The target is a winged helix-turn-helix domain-containing protein: MANKTTQSNQILEYMRQGNSITPLEALNLFGCMRLGARIYDLSQAGHVIHREMVHDQRTGKKYASYRLLEASHA

The starting binder is a nanobody, numbered sequentially along its chain: EVQLLESGGGEVQPGGSLRLSCAASGFTFSDKSMSWYRQAPGKQREWVSTITSDGLIGYAESVKGRFTISRDNAKNTLYLQMSSLRAEDTAVYYCATILSDGKIYTSGSYDYWGQGTLVTVKP

The two are predicted to dock like this:
Amino acid sequence: MANKTTQSNQILEYMRQGNSITPLEALNLFGCMRLGARIYDLSQAGHVIHREMVHDQRTGKKYASYRLLEASHA
Amino acid sequence: EVQLLESGGGEVQPGGSLRLSCAASGFTFSDKSMSWYRQAPGKQREWVSTITSDGLIGYAESVKGRFTISRDNAKNTLYLQMSSLRAEDTAVYYCATILSDGKIYTSGSYDYWGQGTLVTVKP
Repeated sequence: MANKTTQSNQILEYMRQGNSITPLEALNLFGCMRLGARIYDLSQAGHVIHREMVHDQRTGKKYASYRLLEASHA
Repeated sequence: EVQLLESGGGEVQPGGSLRLSCAASGFTFSDKSMSWYRQAPGKQREWVSTITSDGLIGYAESVKGRFTISRDNAKNTLYLQMSSLRAEDTAVYYCATILSDGKIYTSGSYDYWGQGTLVTVKP
């Protein structure tokens, strides 16, 4: 439980810096094996997230990429 | 009945600017998230930008810094200010909305779409 909360906060801060995040990035950066679940948790905490499907040309696999919607900076 | 009517498309030189509008009716505009998508010939429709009812904004990486989304709730109108236009921006631009209360937005879940407005950036 504390580990999941820590991972969610790490992912949130990473996205707040203007990054998108994928499952591989979440694993490599934060040891997060279940990015979709952490994204769901962030959405339940009120964060607004855009999800798009990305196609990896090398493997033919599809994976999600997530980006935070944020207030415009003045 | 929900209606979304885009306008403001046209031909422009590279480096030019255009402002697109989307007039909305048939729902409480101020309560809903609004998005722009575009579709170039022979390509899949691609996300451009989203603005939520409370002013949260996201942009596709390919347009960040060049395009600005905004809304005027008094006029039930969504806008896209496009600048530094490139040949790659040539596409039909659509506005769209989801009437649900979800916090996760995906390209496949929009319920209503406009007819589109063509933007052509000359070579």

Every structure and outcome here is a computational prediction, and none comes from an experiment.

The first design makes the swap Y105L in CDR3, where the tyrosine rests against target V48 and its backbone hydrogen-bonds to that of target I49 and R51. With Y105L built in, the target is predicted to find the nanobody a tighter partner, and this design becomes the incumbent. The leucine keeps those contacts and adds target H50, while binder K103 picks up target G46. A smaller aliphatic side chain probably settles more easily beside the paired strands.

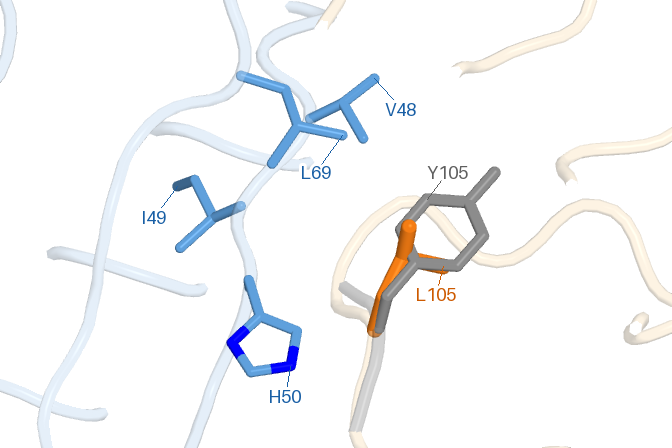
Y105L beside target V48, I49, H50 and L69, with the old side chain gray, the new one orange and the target's residues blue. Throughout, dashed lines are the polar contacts of just the one model drawn; the description keeps to bonds found in a majority of the models.

L105D puts a carboxylate where that leucine meets target V48 and H50. Introduce it and you get a steep decline in predicted binding, so leucine stays. No reliable bound arrangement emerges, but the likely problem is the cost of stripping water from a charge next to a valine.

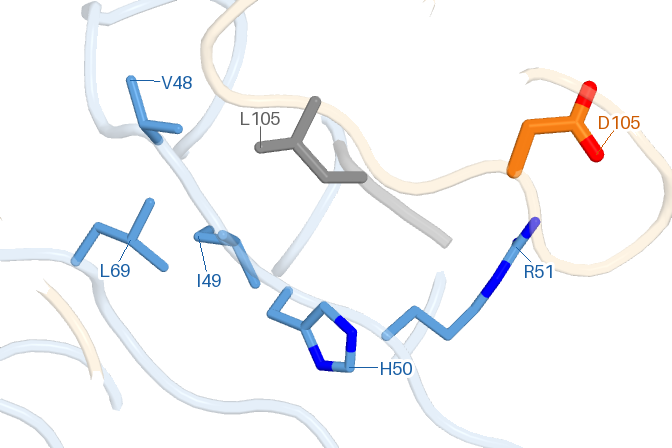
L105D laid onto the earlier design's pose, with target V48, I49, H50, R51 and L69.

In CDR2, G58F adds a ring to a glycine that only grazes target L69. The computed affinity trails the incumbent's by a wide margin, and the swap is dropped. There is no trustworthy complex to inspect, though I suspect the ring has nowhere to go.

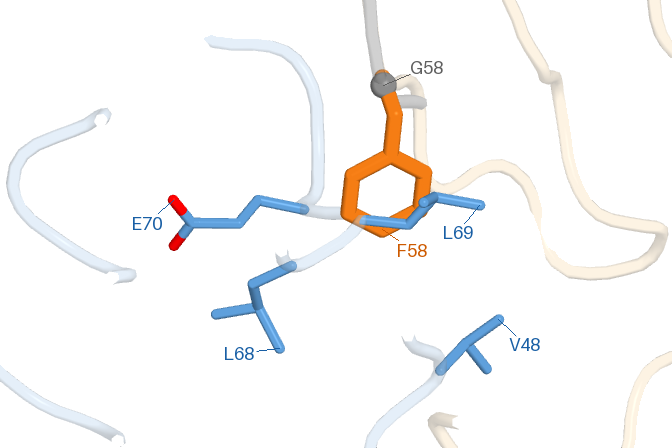
G58F superposed on the earlier design's pose, near target V48, L68, L69 and E70.

L56G removes a CDR2 side chain that lies across target V48, L69, E70 and A71. Swapping in glycine is expected to leave the nanobody about as good a binder, and the incumbent stands. The glycine just brushes L69 and E70. Either the leucine contributes less than its contacts suggest, or added backbone freedom makes up for its loss.

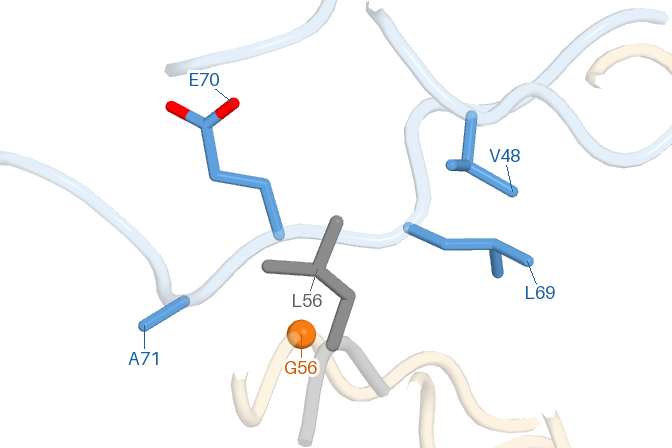
L56G opposite target V48, L69, E70 and A71.

S33V alters a CDR1 serine that has no persistent contact with the target. The change helps predicted binding and joins Y105L in the incumbent. Valine makes no lasting contact either, so the interface offers no explanation. It might improve packing within the nanobody, but that is a guess.

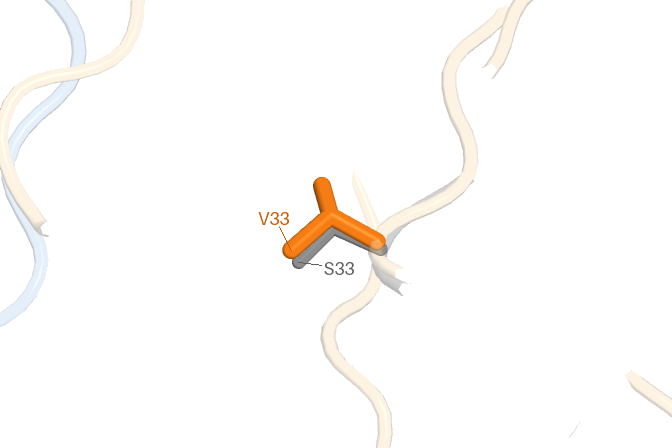
S33V, with no target residue near enough to be drawn.

L56H puts an imidazole in place of the leucine covering target V48 and the loop from L69 to A71. If it is engineered in, the target is predicted to find the binder a looser partner, so leucine is retained. Histidine reaches the same residues, and the backbone of binder G55 even gains hydrogen bonding to target S72. The more polar ring may be a poor match for this largely greasy patch.

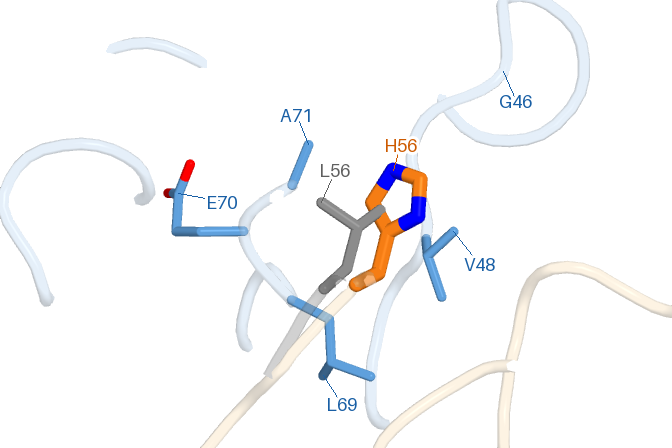
L56H with target G46, V48, L69, E70 and A71.

K103V changes a CDR3 lysine that lies along target S43, G46, H47 and V48 and pairs its backbone with target I49. Introduce the valine and predicted binding falls sharply, leaving the incumbent in place. The variant has no dependable placement on the target. Perhaps a short, branched side chain cannot follow the surface as the long, flexible lysine does.

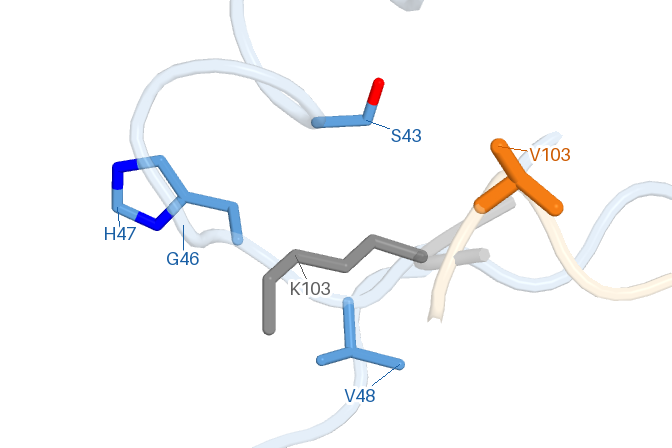
K103V beside target S43, G46, H47 and V48.

K103P replaces the same lysine, with its backbone bond to target I49, by proline. The modelled affinity falls far short of the incumbent's, and lysine stays. Again no convincing complex forms. Proline has no amide hydrogen and restricts the backbone, so it plausibly spoils the strand pairing as well as giving up the lysine's reach.

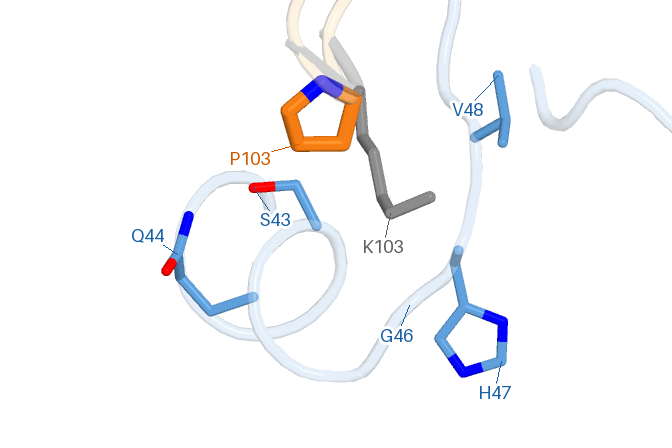
K103P with target S43, Q44, G46, H47 and V48.

Back in CDR2, G55S gives a small side chain to a glycine that skims target E70, A71 and S72. Swapping in serine leaves an essentially equal binder in the prediction, and it is not carried forward. The serine touches the same residues just as lightly, which suggests an edge position with some room and little for a hydroxyl to gain.

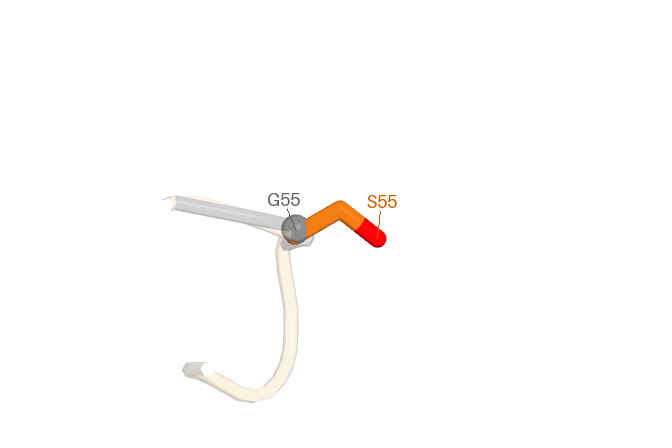
G55S, with no target residue within drawing distance.

T52W puts a large indole at a CDR2 threonine that is only in glancing contact with target V48 and L69. The change badly hurts predicted binding and is discarded. With no credible pose to read contacts from, I can only infer that tryptophan overfills the space between the proteins.

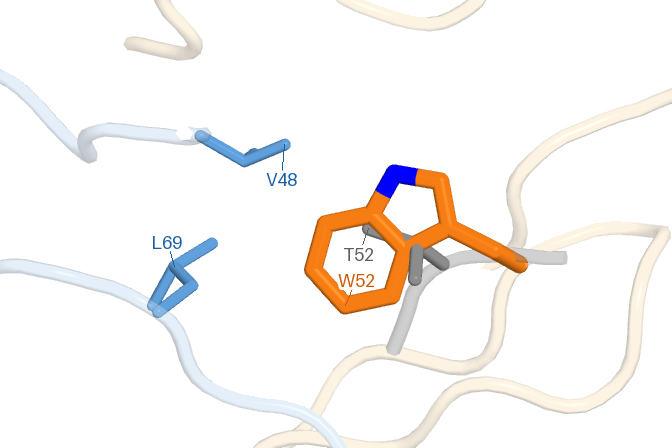
T52W next to target V48 and L69.

L105W enlarges the CDR3 leucine, which in the incumbent sits on target V48 while its backbone pairs with target I49 and R51. With tryptophan there, the target is expected to find the nanobody a much looser partner, and leucine remains. The complex is too uncertain to interpret, but excess bulk would fit the earlier preference for leucine over tyrosine.

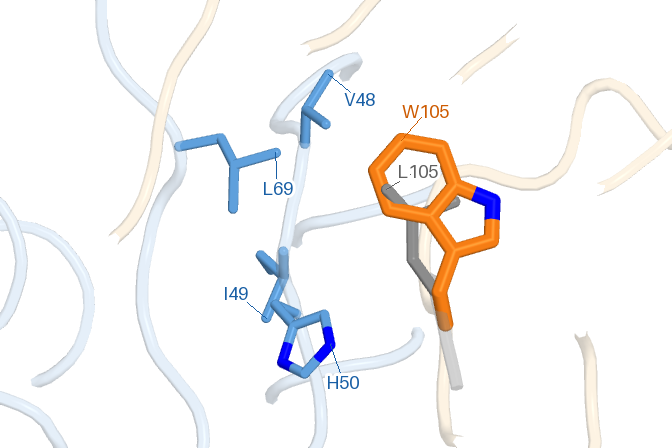
L105W among target V48, I49, H50 and L69.

L56V shortens the CDR2 leucine that spans target V48, L69, E70 and A71. Make this swap and you get a large decline in computed binding, so the incumbent holds. Valine keeps only L69 and E70. Around it, binder T52 now meets target V48, and binder G55 and I57 engage target S72. Lost packing alone is an unlikely cause, since glycine is tolerated. Branching right beside the backbone may instead push the loop into a less favorable shape.

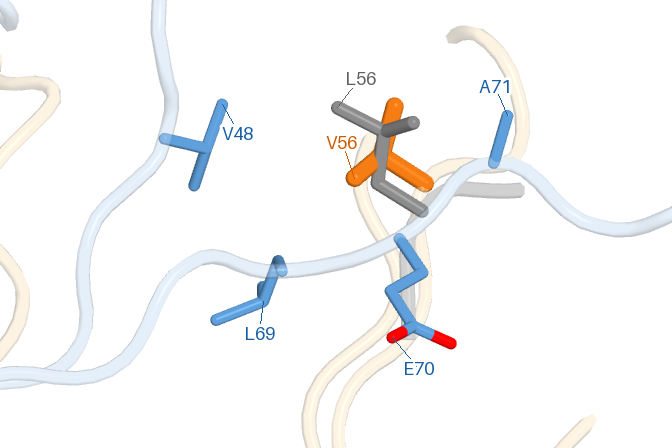
L56V facing target V48, L69, E70 and A71.

L56F offers a phenyl ring to the same patch, where leucine touches target V48 and L69 through A71. The predicted affinity roughly equals the incumbent's, and leucine is kept. Phenylalanine covers the same residues, and new hydrogen bonds link binder G55, T106 and S107 to target S72, R51 and E52, respectively, without evident benefit. The site seems to have room for a ring, which points to polarity as histidine's difficulty.

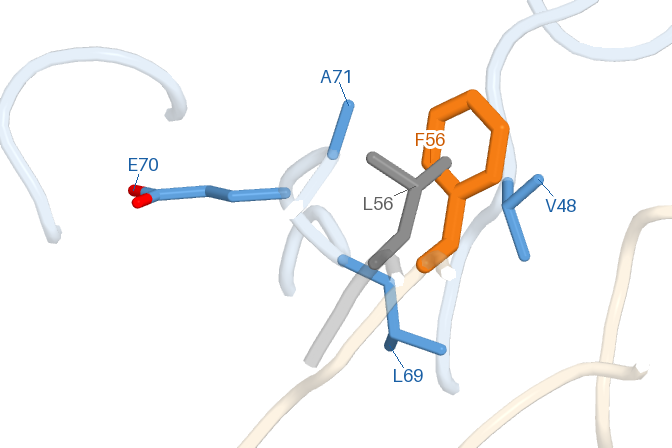
L56F against target V48, L69, E70 and A71.

L105F brings that ring to CDR3, replacing the leucine that contacts target V48 and pairs with target I49 and R51. Swapping it in leaves a much weaker binder by prediction, and it is set aside. Phenylalanine preserves those contacts and adds a backbone hydrogen bond to target H50, but binder W47 loses target R67 and binder K103 loses target G46. An aromatic ring here may hold the rest of the interface slightly out of place, consistent with leucine also outdoing tyrosine and tryptophan.

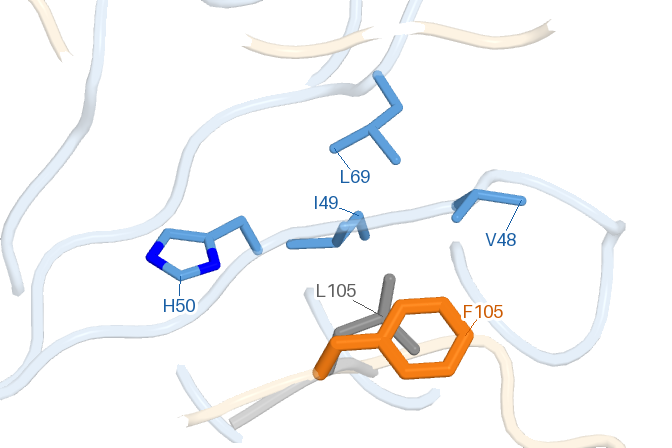
L105F with target V48, I49, H50 and L69.

G58R places a long, positively charged side chain at the CDR2 glycine that lightly brushes target L69. The change severely hurts predicted binding, and glycine is kept. No well-defined complex emerges. Since arginine and phenylalanine both fare poorly despite their different chemistry, lack of space is the likeliest shared cause.

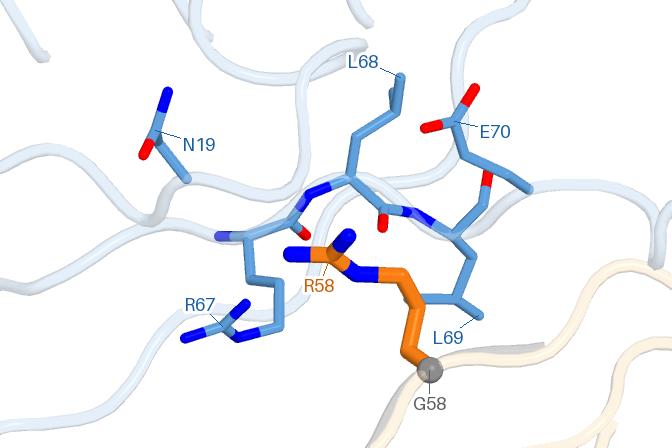
G58R laid onto the earlier design's pose, with target N19, R67, L68, L69 and E70.

G102L changes a CDR3 glycine that has no regular contact with the target, just ahead of the strand-pairing segment. If leucine is built in, the target is predicted to find the nanobody a tighter partner, and the swap enters the incumbent alongside S33V and Y105L. Leucine does not settle on the target either, and neighboring binder K103 gives up its packing with target G46 and V48. The contacts do not account for the gain. Possibly replacing glycine stiffens the loop in a shape suited to pairing.

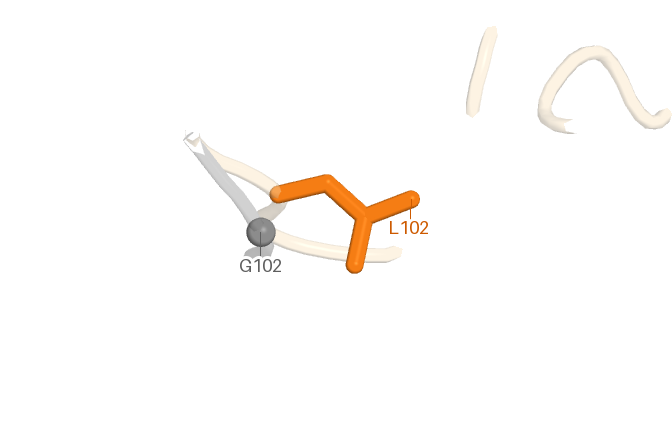
G102L, with no target residue close enough to appear.

G108S replaces another CDR3 glycine without a stable target contact, on the far side of that segment. Introduce serine and there is no real shift in modelled binding, so glycine stays. The serine also makes no lasting target contact, and although binder T106 now leans on target R51, that appears to add little.

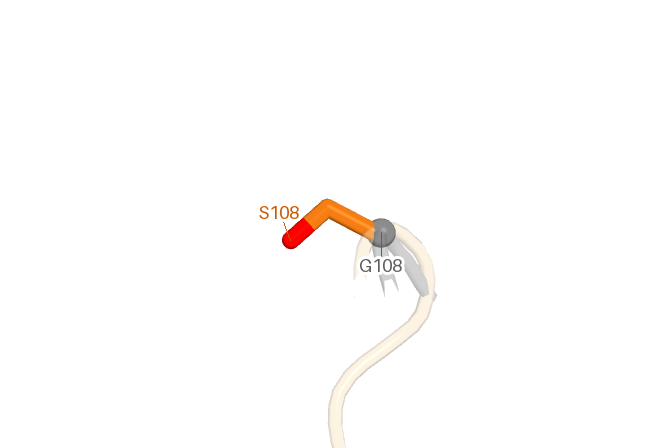
G108S, with no target residue in drawing range.

I57T changes a CDR2 isoleucine whose main chain hydrogen-bonds to that of target E70. The computed affinity is about level with that of the incumbent, which remains unchanged. The main-chain bond survives, and the new hydroxyl also bonds to the E70 backbone. That extra bond probably does little more than replace one to water.

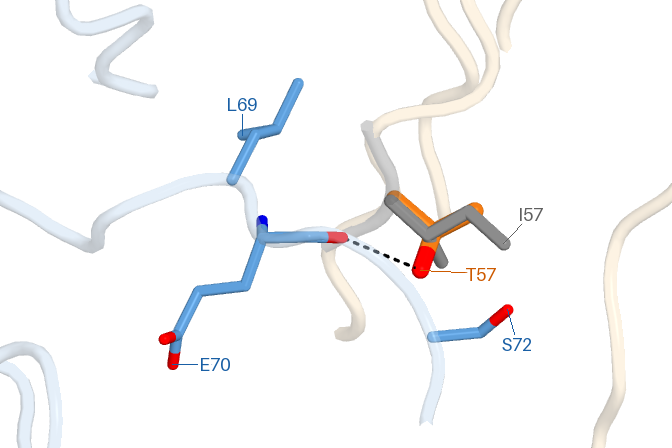
I57T alongside target L69, E70 and S72.

T50F enlarges a CDR2 threonine that sits against target L69. Swapping in phenylalanine is expected to leave a far weaker binder, and threonine is retained. The ring reaches target V48, L69 and A71, but the nanobody shifts on the target. Binder K103 and L105 gain target G46 and H50, respectively, while binder W47 loses target R67 and binder L56 loses target V48 and E70. The ring seems to make room for itself by levering its neighbors away.

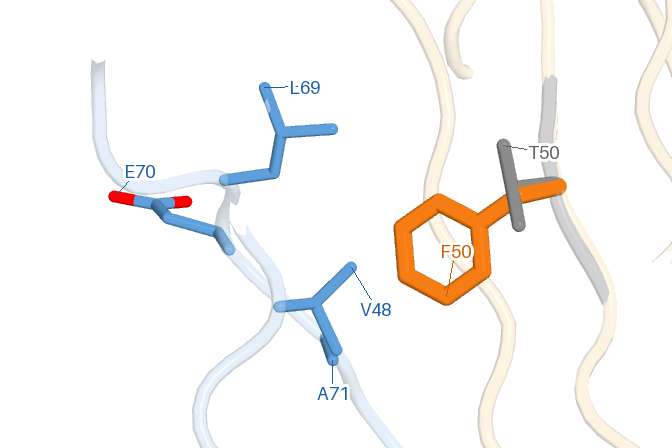
T50F, with the old binder laid onto the new pose, beside target V48, L69, E70 and A71.

The best design overall carries S33V, G102L and Y105L, and is predicted to bind far better than the start, with a confidently modelled interface: EVQLLESGGGEVQPGGSLRLSCAASGFTFSDKVMSWYRQAPGKQREWVSTITSDGLIGYAESVKGRFTISRDNAKNTLYLQMSSLRAEDTAVYYCATILSDLKILTSGSYDYWGQGTLVTVKP

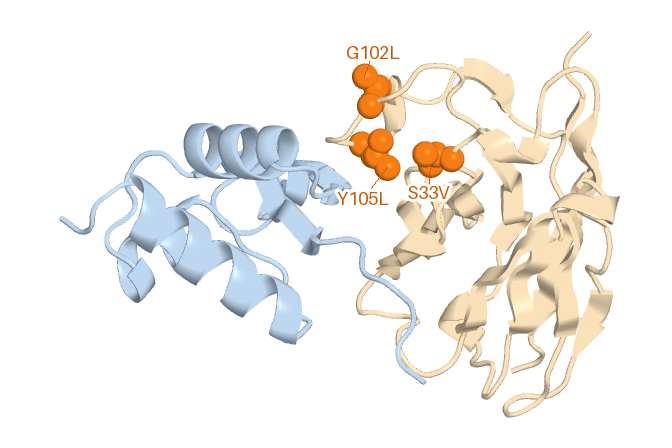
The whole final complex, with the target pale blue, the binder pale orange and the side chains changed by S33V, G102L and Y105L as orange spheres.

What the predictions favor against this target is backbone pairing supported by modestly sized side chains. In CDR3, K103 and L105 pair with the target strand at I49 and R51, T106 bonds to the R51 backbone, and I104 lies against target I39, S43 and R51. Binder position 105 prefers leucine to aspartate or any aromatic tried, and 103 prefers its long lysine to valine or proline.

On the other side, the backbones of binder I57 and Y59 bond to target E70 and R67, with isoleucine or threonine equally acceptable at 57. Binder 56 takes leucine, phenylalanine or even glycine, but disfavors histidine and especially valine. Binder 50, 52 and 58, all near target L69, are best left small. In the framework, W47 rests on target H50 and R67, E61 forms a salt bridge with R67, and K64 bonds to the backbone of target G18, though no swap tests these.

Away from direct contact, the predictions favor valine at binder 33 and leucine at 102. Extra hydrogen bonds around the edge bring no evident gain, and the clearest thing to avoid is added bulk where the binder already sits close to target V48 and L69.